Scientist: The target is corrinoid adenosyltransferase from Halanaerobiaceae: MSSIATKRGDKGKTSLLSGERVLKSDPQVEAYGVIDELNSWLGLARVKCDYSDIKEIIYKIQKDLFILAGELASRQKEAKDQIGKSHLDYLESNLECYQAEFNFTGFTVPGQSELGSYLDISRTICRRAERRIAAAEEENNITFSELVHKYVNRLSDVIYILSRTADKRELVTAVTEEVIKAMESEEN

The starting minibinder is: MTWEEIMEKIDNMEDWQKELHNELTFEVMKKKYPELTDEEIEELLKKVFIDRISKEEYHRLLKEFLNR

Here is the predicted structure of the unmutated complex.
């Protein structure tokens, strides 16, 4: 490999998986570009996360997002791998697990914790990806799998519940640190 | 934060949060005071978090356990 900079994108165009050259503003390019952005923010959340269960879930989702991005970059059935029922089931089982274990009620203001904030940003980007996927279907006159739509919709719910869980856990960690400081100090 | 303010924050935790807090605190105490047994650490933490002894009383008991 002689250079990372191929310059094939310099004229405002890029390639779909088919090799078809399209504008960088193409709705499909925008859709998988938002998925790439989502994946990067989830990566930051994962790096900053100290909870092994949440880290493992994020990493699995990140790997599956490559499959989704490839599918979004394809015309019709060209993608080698596609979002399937097992990917959706993974999201649904985790959503059920965390809802049953944690009592979440009402609205919360984003920004309760650093980790929860990265996950809230990721959630909003996931919702933007959903809109871009729909736009790509309309503008390019294509239809993605029903499982793609279900997956992205459910993914935003999973990210939401992980964010709320992170906020609650970060509160415990912060309070515990203050307790330890108080127990170590004889000062009032 | 004061001792009382910290106890109030613990009181506002859900049960699973209290359990996590107890586990984290225990592990810190175990690392800091390797000469204390698990049972001694548990007793100290029970007196602090359940019996709600004062900060002064906690330090007195800790010194007592360390000096025997």
């Amino acid at each position: 490999m002689s250079s990372i900079a191929t310059k094939r994108g310099d004229k405002g165009k890029t390639s779909l998986l088919s090799g078809e050259r399209v504008l960088k503003s193409d709705p499909q390019v925008e859709a998988y570009g938002v998925i790439d952005e989502l994946n990067s923010w989830l990566g930051l959340a994962r790096v900053k996360c100290d909870y092994s269960d949440i880290k493992e879930i994020i990493y699995k989702i990140q790997k599956d997002l490559f499959i989704l991005a490839g599918e979004l970059a394809s015309r019709q059935k060209e993608a080698k791998d596609q979002i399937g029922k097992s990917h959706l089931d993974y999201l649904e089982s985790n959503l059920e697990c965390y809802q049953a274990e944690f009592n979440f009620t009402g609205f919360t203001v984003p920004g309760q914790s650093e980790l929860g904030s990265y996950l809230d940003i990721s959630r909003t980007i996931c919702r933007r990806a959903e809109r871009r996927i729909a736009a790509a279907e309309e503008e390019n006159n294509i239809t993605f799998s029903e499982l793609v739509h279900k997956y992205v919709n459910r993914l935003s719910d999973v990210i939401y519940i992980l964010s709320r869980t992170a906020d609650k856990r970060e509160l415990v960690t912060a309070v515990t640190e203050e307790v330890i400081k108080a127990m170590e100090s004889e000062e009032n | 934060m004061t001792w009382e303010e910290i106890m109030e924050k613990i009181d506002n935790m859900e049960d699973w949060q209290k359990e996590l807090h107890n586990e984290l605190t225990f592990e810190v105490m175990k690392k800091k005071y390797p000469e204390l047994t698990d049972e001694e650490i548990e007793e100290l933490l029970k007196k602090v978090f359940i019996d709600r002894i004062s900060k002064e009383e906690y330090h007195r008991l800790l010194k007592e356990f360390l000096n025997r």

All complexes here are computer models, so the binding outcomes are predicted rather than measured.

The first trial is L20F, at a binder leucine resting against target V172. What happens?

Colleague: Predicted affinity hardly moves, so leucine stays. The ring keeps V172 and also reaches target Y51 and R169, but the wider contact brings no evident benefit.

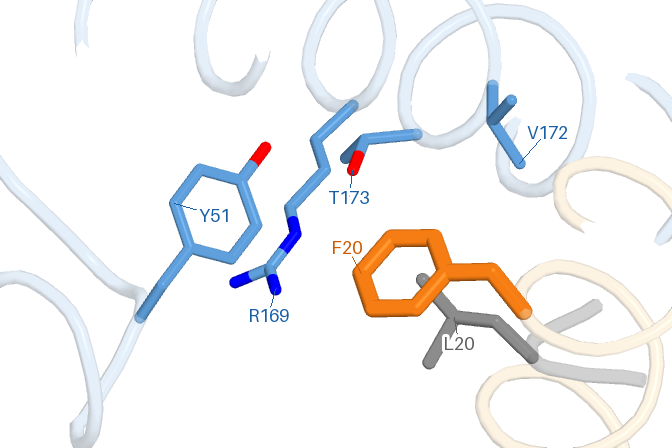
L20F beside target Y51, R169, V172 and T173, with the old side chain gray, the new one orange and target residues blue. These views use one predicted model apiece and draw its polar contacts as dashes; the discussion ignores those that don't recur across predictions.

Scientist: Binder W3, in the first helix, lies against target A182 and M183. What about W3I?

Colleague: That is expected to reduce affinity, and tryptophan stays. Isoleucine makes no lasting target contact, probably because it lacks the ring's reach. Binder I10 picks up target V175, evidently without compensating.

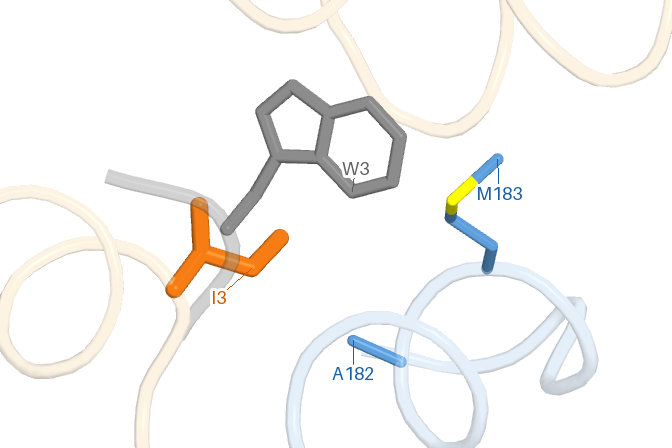
W3I with target A182 and M183.

Scientist: And E14D, where a binder loop forms a salt bridge with target K168?

Colleague: Affinity is predicted to stay about level, so glutamate remains. Aspartate is shorter but carries the same charge and preserves the bridge.

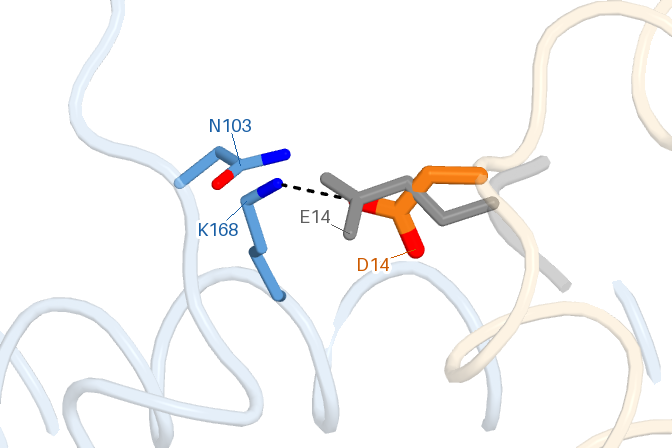
E14D with target N103 and K168.

Scientist: L20M returns to the second-helix leucine touching target V172. How does it fare?

Colleague: It is expected to enhance affinity and becomes the running best. Methionine holds V172 and adds target R169. Phenylalanine reached R169 too, so the advantage may lie in how a flexible, unbranched chain fits there.

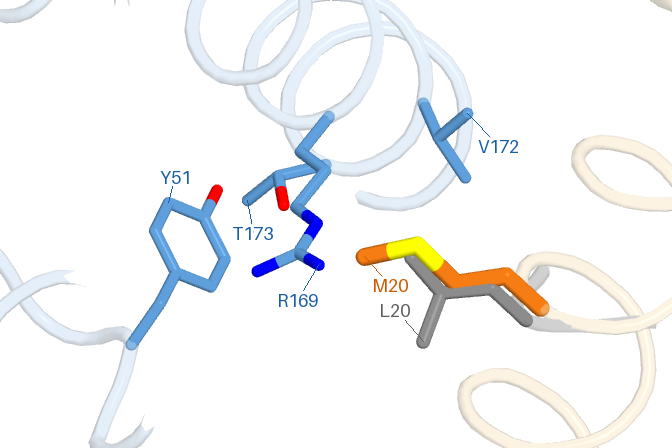
L20M with target Y51, R169, V172 and T173.

Scientist: Binder H59 hydrogen-bonds to the backbone of target M183 and S185 and touches E186. What does H59Y do?

Colleague: It leaves expected affinity much the same and is not adopted. Tyrosine bonds to the target backbone from M183 through E186. These residues lie near the chain's end, where extra bonds may merely replace bonds to water.

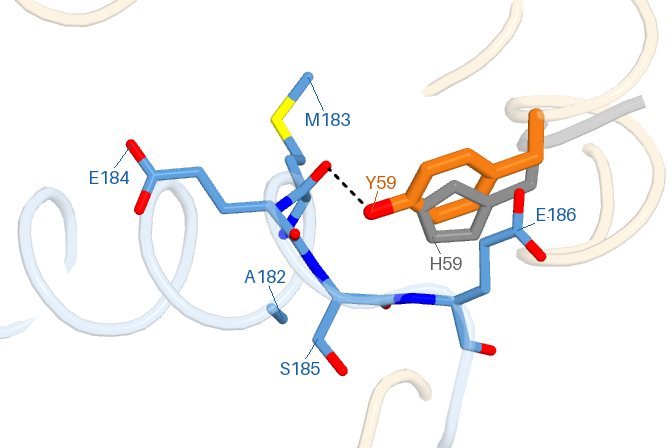
H59Y with target residues A182 through E186.

Scientist: Binder W16 sits against target F102, K168 and R169. What comes of W16L?

Colleague: No real change in affinity is predicted, so the running best stands. Leucine touches target E101 and F102. Binder E14 and Q17 also gain contact with F102, and E14 bonds to the backbone of target N103, perhaps offsetting the lost ring.

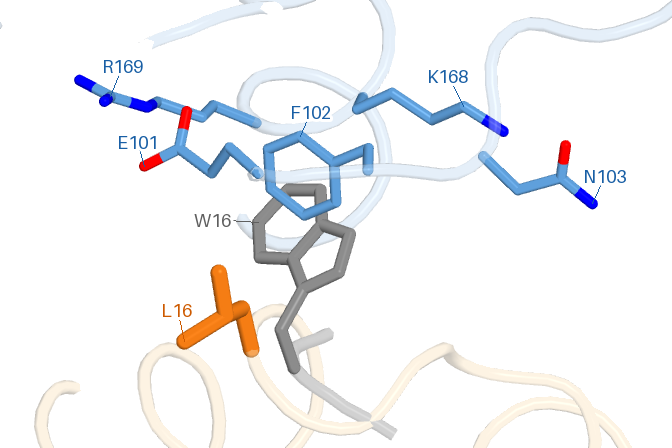
W16L with target E101, F102, N103, K168 and R169.

Scientist: And W16R, replacing that same tryptophan against target F102, K168 and R169?

Colleague: This edit is expected to enhance affinity and is carried forward. Arginine touches F102 and forms a salt bridge with target E101. Binder E14 and Q17 gain the same contacts as with leucine, which points to the charge pairing as the likely difference.

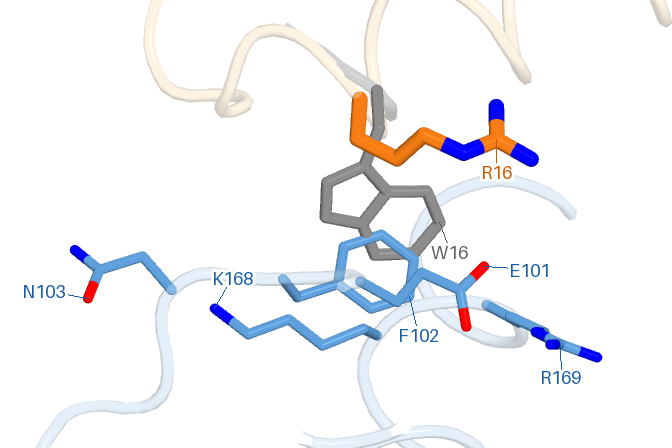
W16R with target E101, F102, N103, K168 and R169.

Scientist: In the binder's third helix, F49 leans on target V179. What about F49Y?

Colleague: Modelled affinity is similar, and phenylalanine stays. Tyrosine only grazes target V179 and M183, and binder M29 loses M183, suggesting some tolerance for looser packing here.

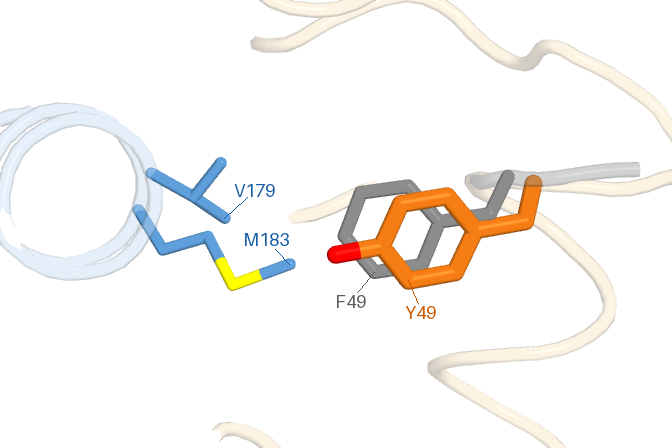
F49Y with target V179 and M183.

Scientist: Binder M20 now contacts target R169 and V172. What happens with M20F?

Colleague: It is expected to reduce affinity sharply, so methionine remains. The ring keeps both contacts and adds target Y51, but binder E14 stops packing against target F102 and N103, and binder Q17 loses its backbone bond to target K168. The rigid ring may unsettle its neighbors.

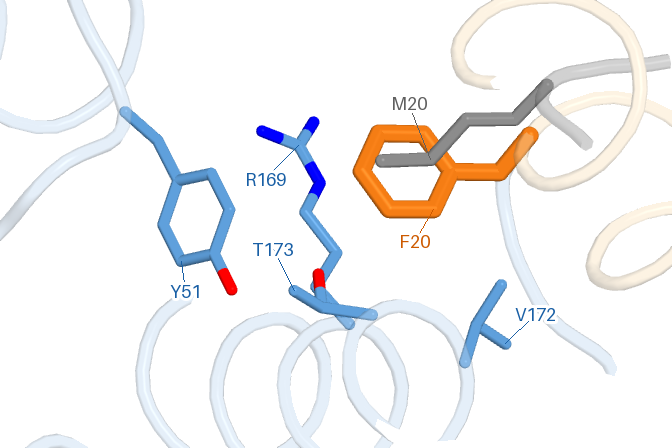
M20F with target Y51, R169, V172 and T173.

Scientist: How about I6K, at a first-helix isoleucine touching target V179?

Colleague: A large loss of affinity is predicted, and isoleucine stays. The model gives no reliable placement from which to read new contacts. Plausibly, a charged group is costly against this nonpolar patch.

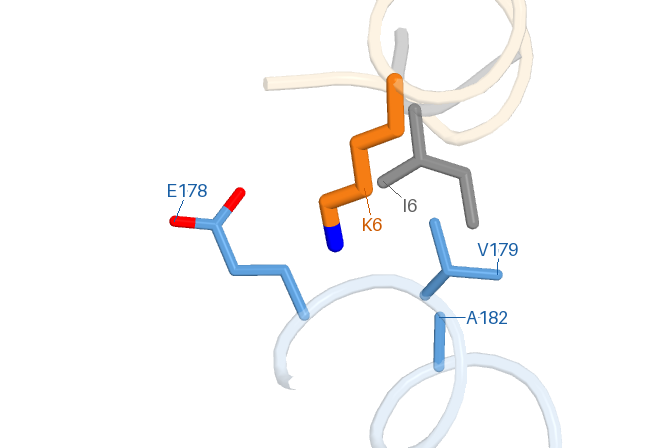
I6K with target E178, V179 and A182.

Scientist: Binder K9 lies along target V175. Does K9R matter?

Colleague: Hardly, for predicted affinity, so lysine is retained. Arginine touches the same valine, and either long side chain can probably supply that contact.

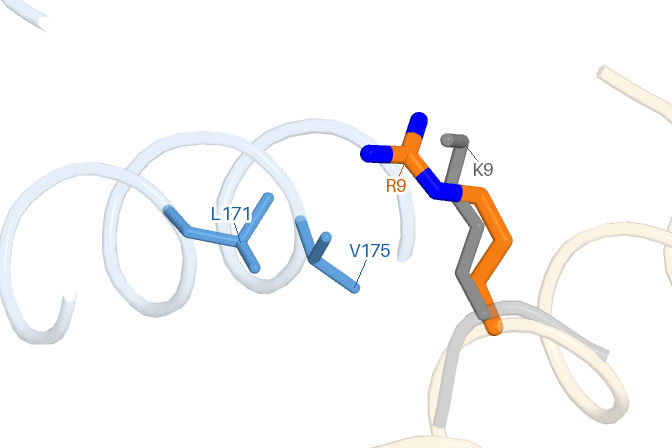
K9R with target L171 and V175.

Scientist: What about L24M, where the binder's leucine meets target T176?

Colleague: Expected affinity holds steady, and leucine stays. Methionine keeps T176 and adds target T173. The contacts don't explain why that addition brings nothing.

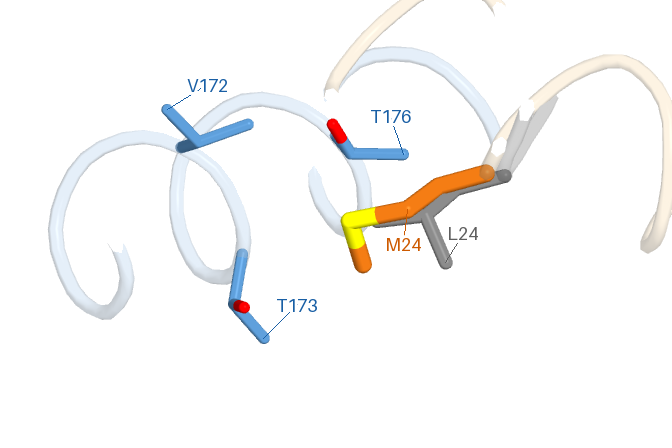
L24M with target V172, T173 and T176.

Scientist: H59Y comes up on the present running best, where histidine bonds to the backbone of target M183 and S185 and touches E184. What is the result?

Colleague: Again, affinity is predicted to be about the same, and histidine remains. Tyrosine makes the same wider set of backbone bonds as before, apparently worth little in either setting.

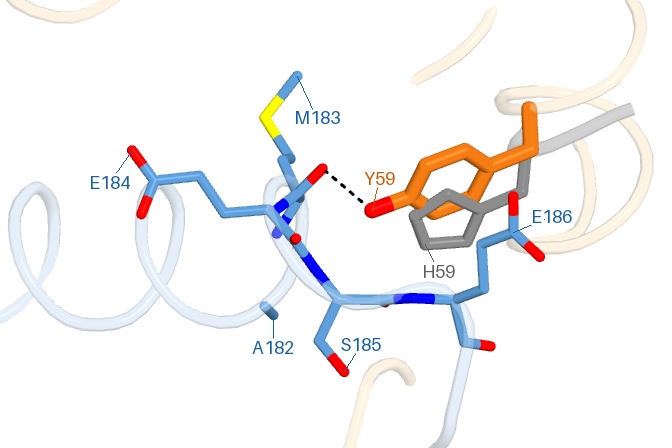
H59Y with target residues A182 through E186.

Scientist: Binder H21 hydrogen-bonds to target T176 and presses against it and V179. What does H21L do?

Colleague: It is expected to enhance affinity and joins the running best. Leucine gives up those contacts for target V175. Binder T25, V48 and H59 gain packing against target M183, while binder M29 loses it. A nonpolar residue may suit this largely hydrophobic helix face better and let the binder settle differently.

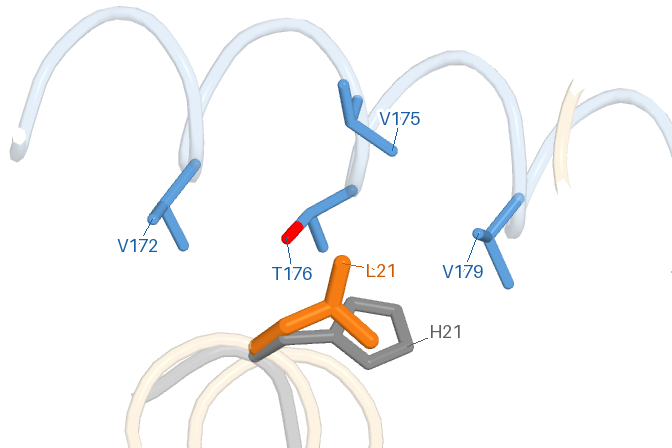
H21L with target V172, V175, T176 and V179.

Scientist: Binder K55 bonds to the backbone of target S185 and E187 and touches E186. And K55Q?

Colleague: Little changes in predicted affinity, so lysine stays. Glutamine bonds to the backbone of target A182 instead. Target E186 loses its contact with binder H59 and its salt bridge with binder K63, suggesting that these tail interactions contribute little.

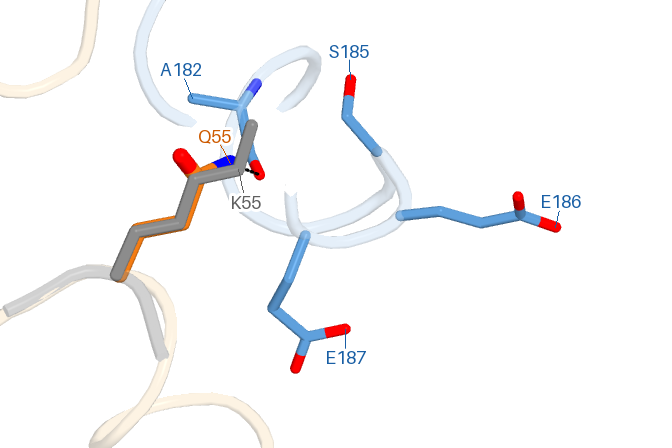
K55Q with target A182, S185, E186 and E187.

Scientist: M13F alters a binder loop residue resting on target V172 and V175. How does it compare?

Colleague: It is roughly even in expected affinity and is not kept. Phenylalanine adds target L171, binder I10 gains target V175, and binder L21 shifts from V175 to target T176. The packing seems rearranged without being improved.

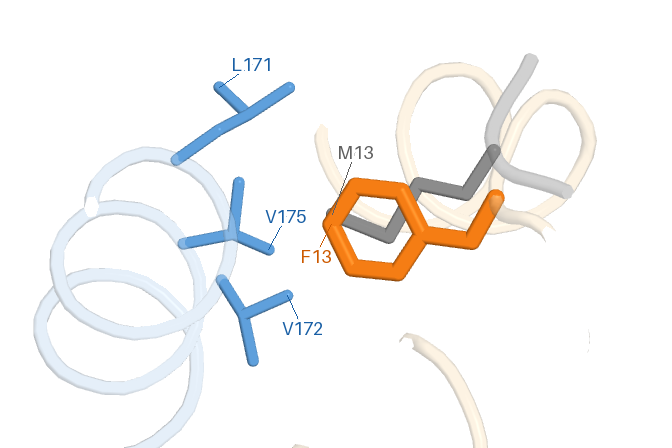
M13F with target L171, V172 and V175.

Scientist: With L21 in place, binder M20 still touches target R169 and V172. What does M20F do now?

Colleague: It is expected to reduce affinity, though less severely than before, and methionine stays. The ring touches the same two residues, so the contacts alone don't explain the loss.

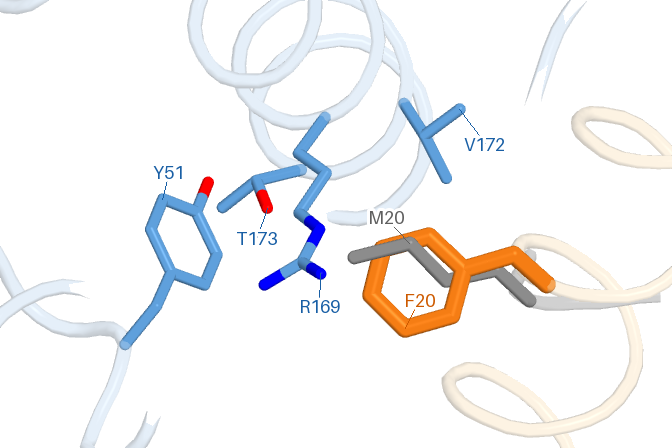
M20F with target Y51, R169, V172 and T173.

Scientist: Binder H59 bonds to the backbone of target M183 and S185, and now rests on M183 and E186. What about H59E?

Colleague: Predicted affinity is essentially unchanged, and histidine remains. Glutamate just brushes target S185, while binder K55 and K63 lose their contacts with target E186. Like charges may repel here, but at little apparent cost.

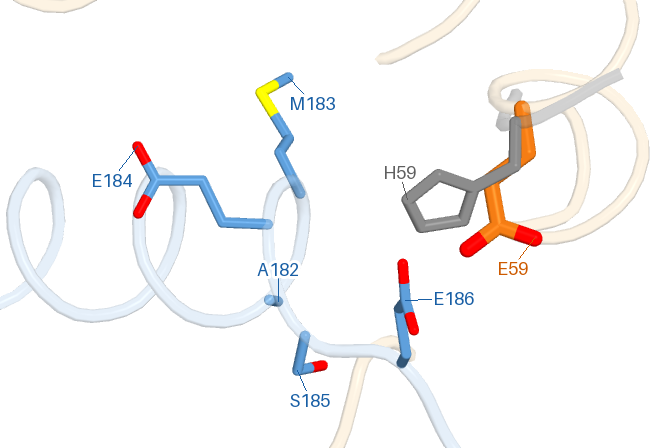
H59E with target residues A182 through E186.

Scientist: Which design comes out best overall?

Colleague: The one carrying W16R, L20M and H21L, which together are expected to enhance affinity greatly over the start. Its interface is modelled with confidence, and its sequence is: MTWEEIMEKIDNMEDRQKEMLNELTFEVMKKKYPELTDEEIEELLKKVFIDRISKEEYHRLLKEFLNR

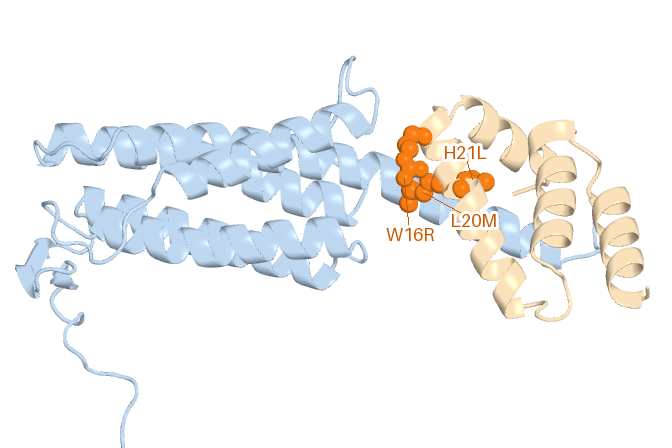
The final complex, with the target pale blue, the binder pale orange and the side chains changed by W16R, L20M and H21L as orange spheres.

Scientist: So what does this target want from a binder?

Colleague: The predictions favor nonpolar coverage of the target helix running through V172, V175, V179 and M183. On the binder, that means a large ring like W3, a hydrophobic residue like I6, flexible methionine at 20, and leucine over histidine at 21. At binder position 16 they favor arginine near target E101 and F102, although its salt bridge is absent from the final model.

Binder positions 9, 13, 14, 24 and 49 tolerate the similar residues tried, and adding or shedding bonds to the target's tail through binder positions 55 and 59 barely shifts predicted affinity. The edits to avoid are those that shrink the side chain at 3, put a charge like lysine's at 6, or replace methionine with a rigid ring at 20.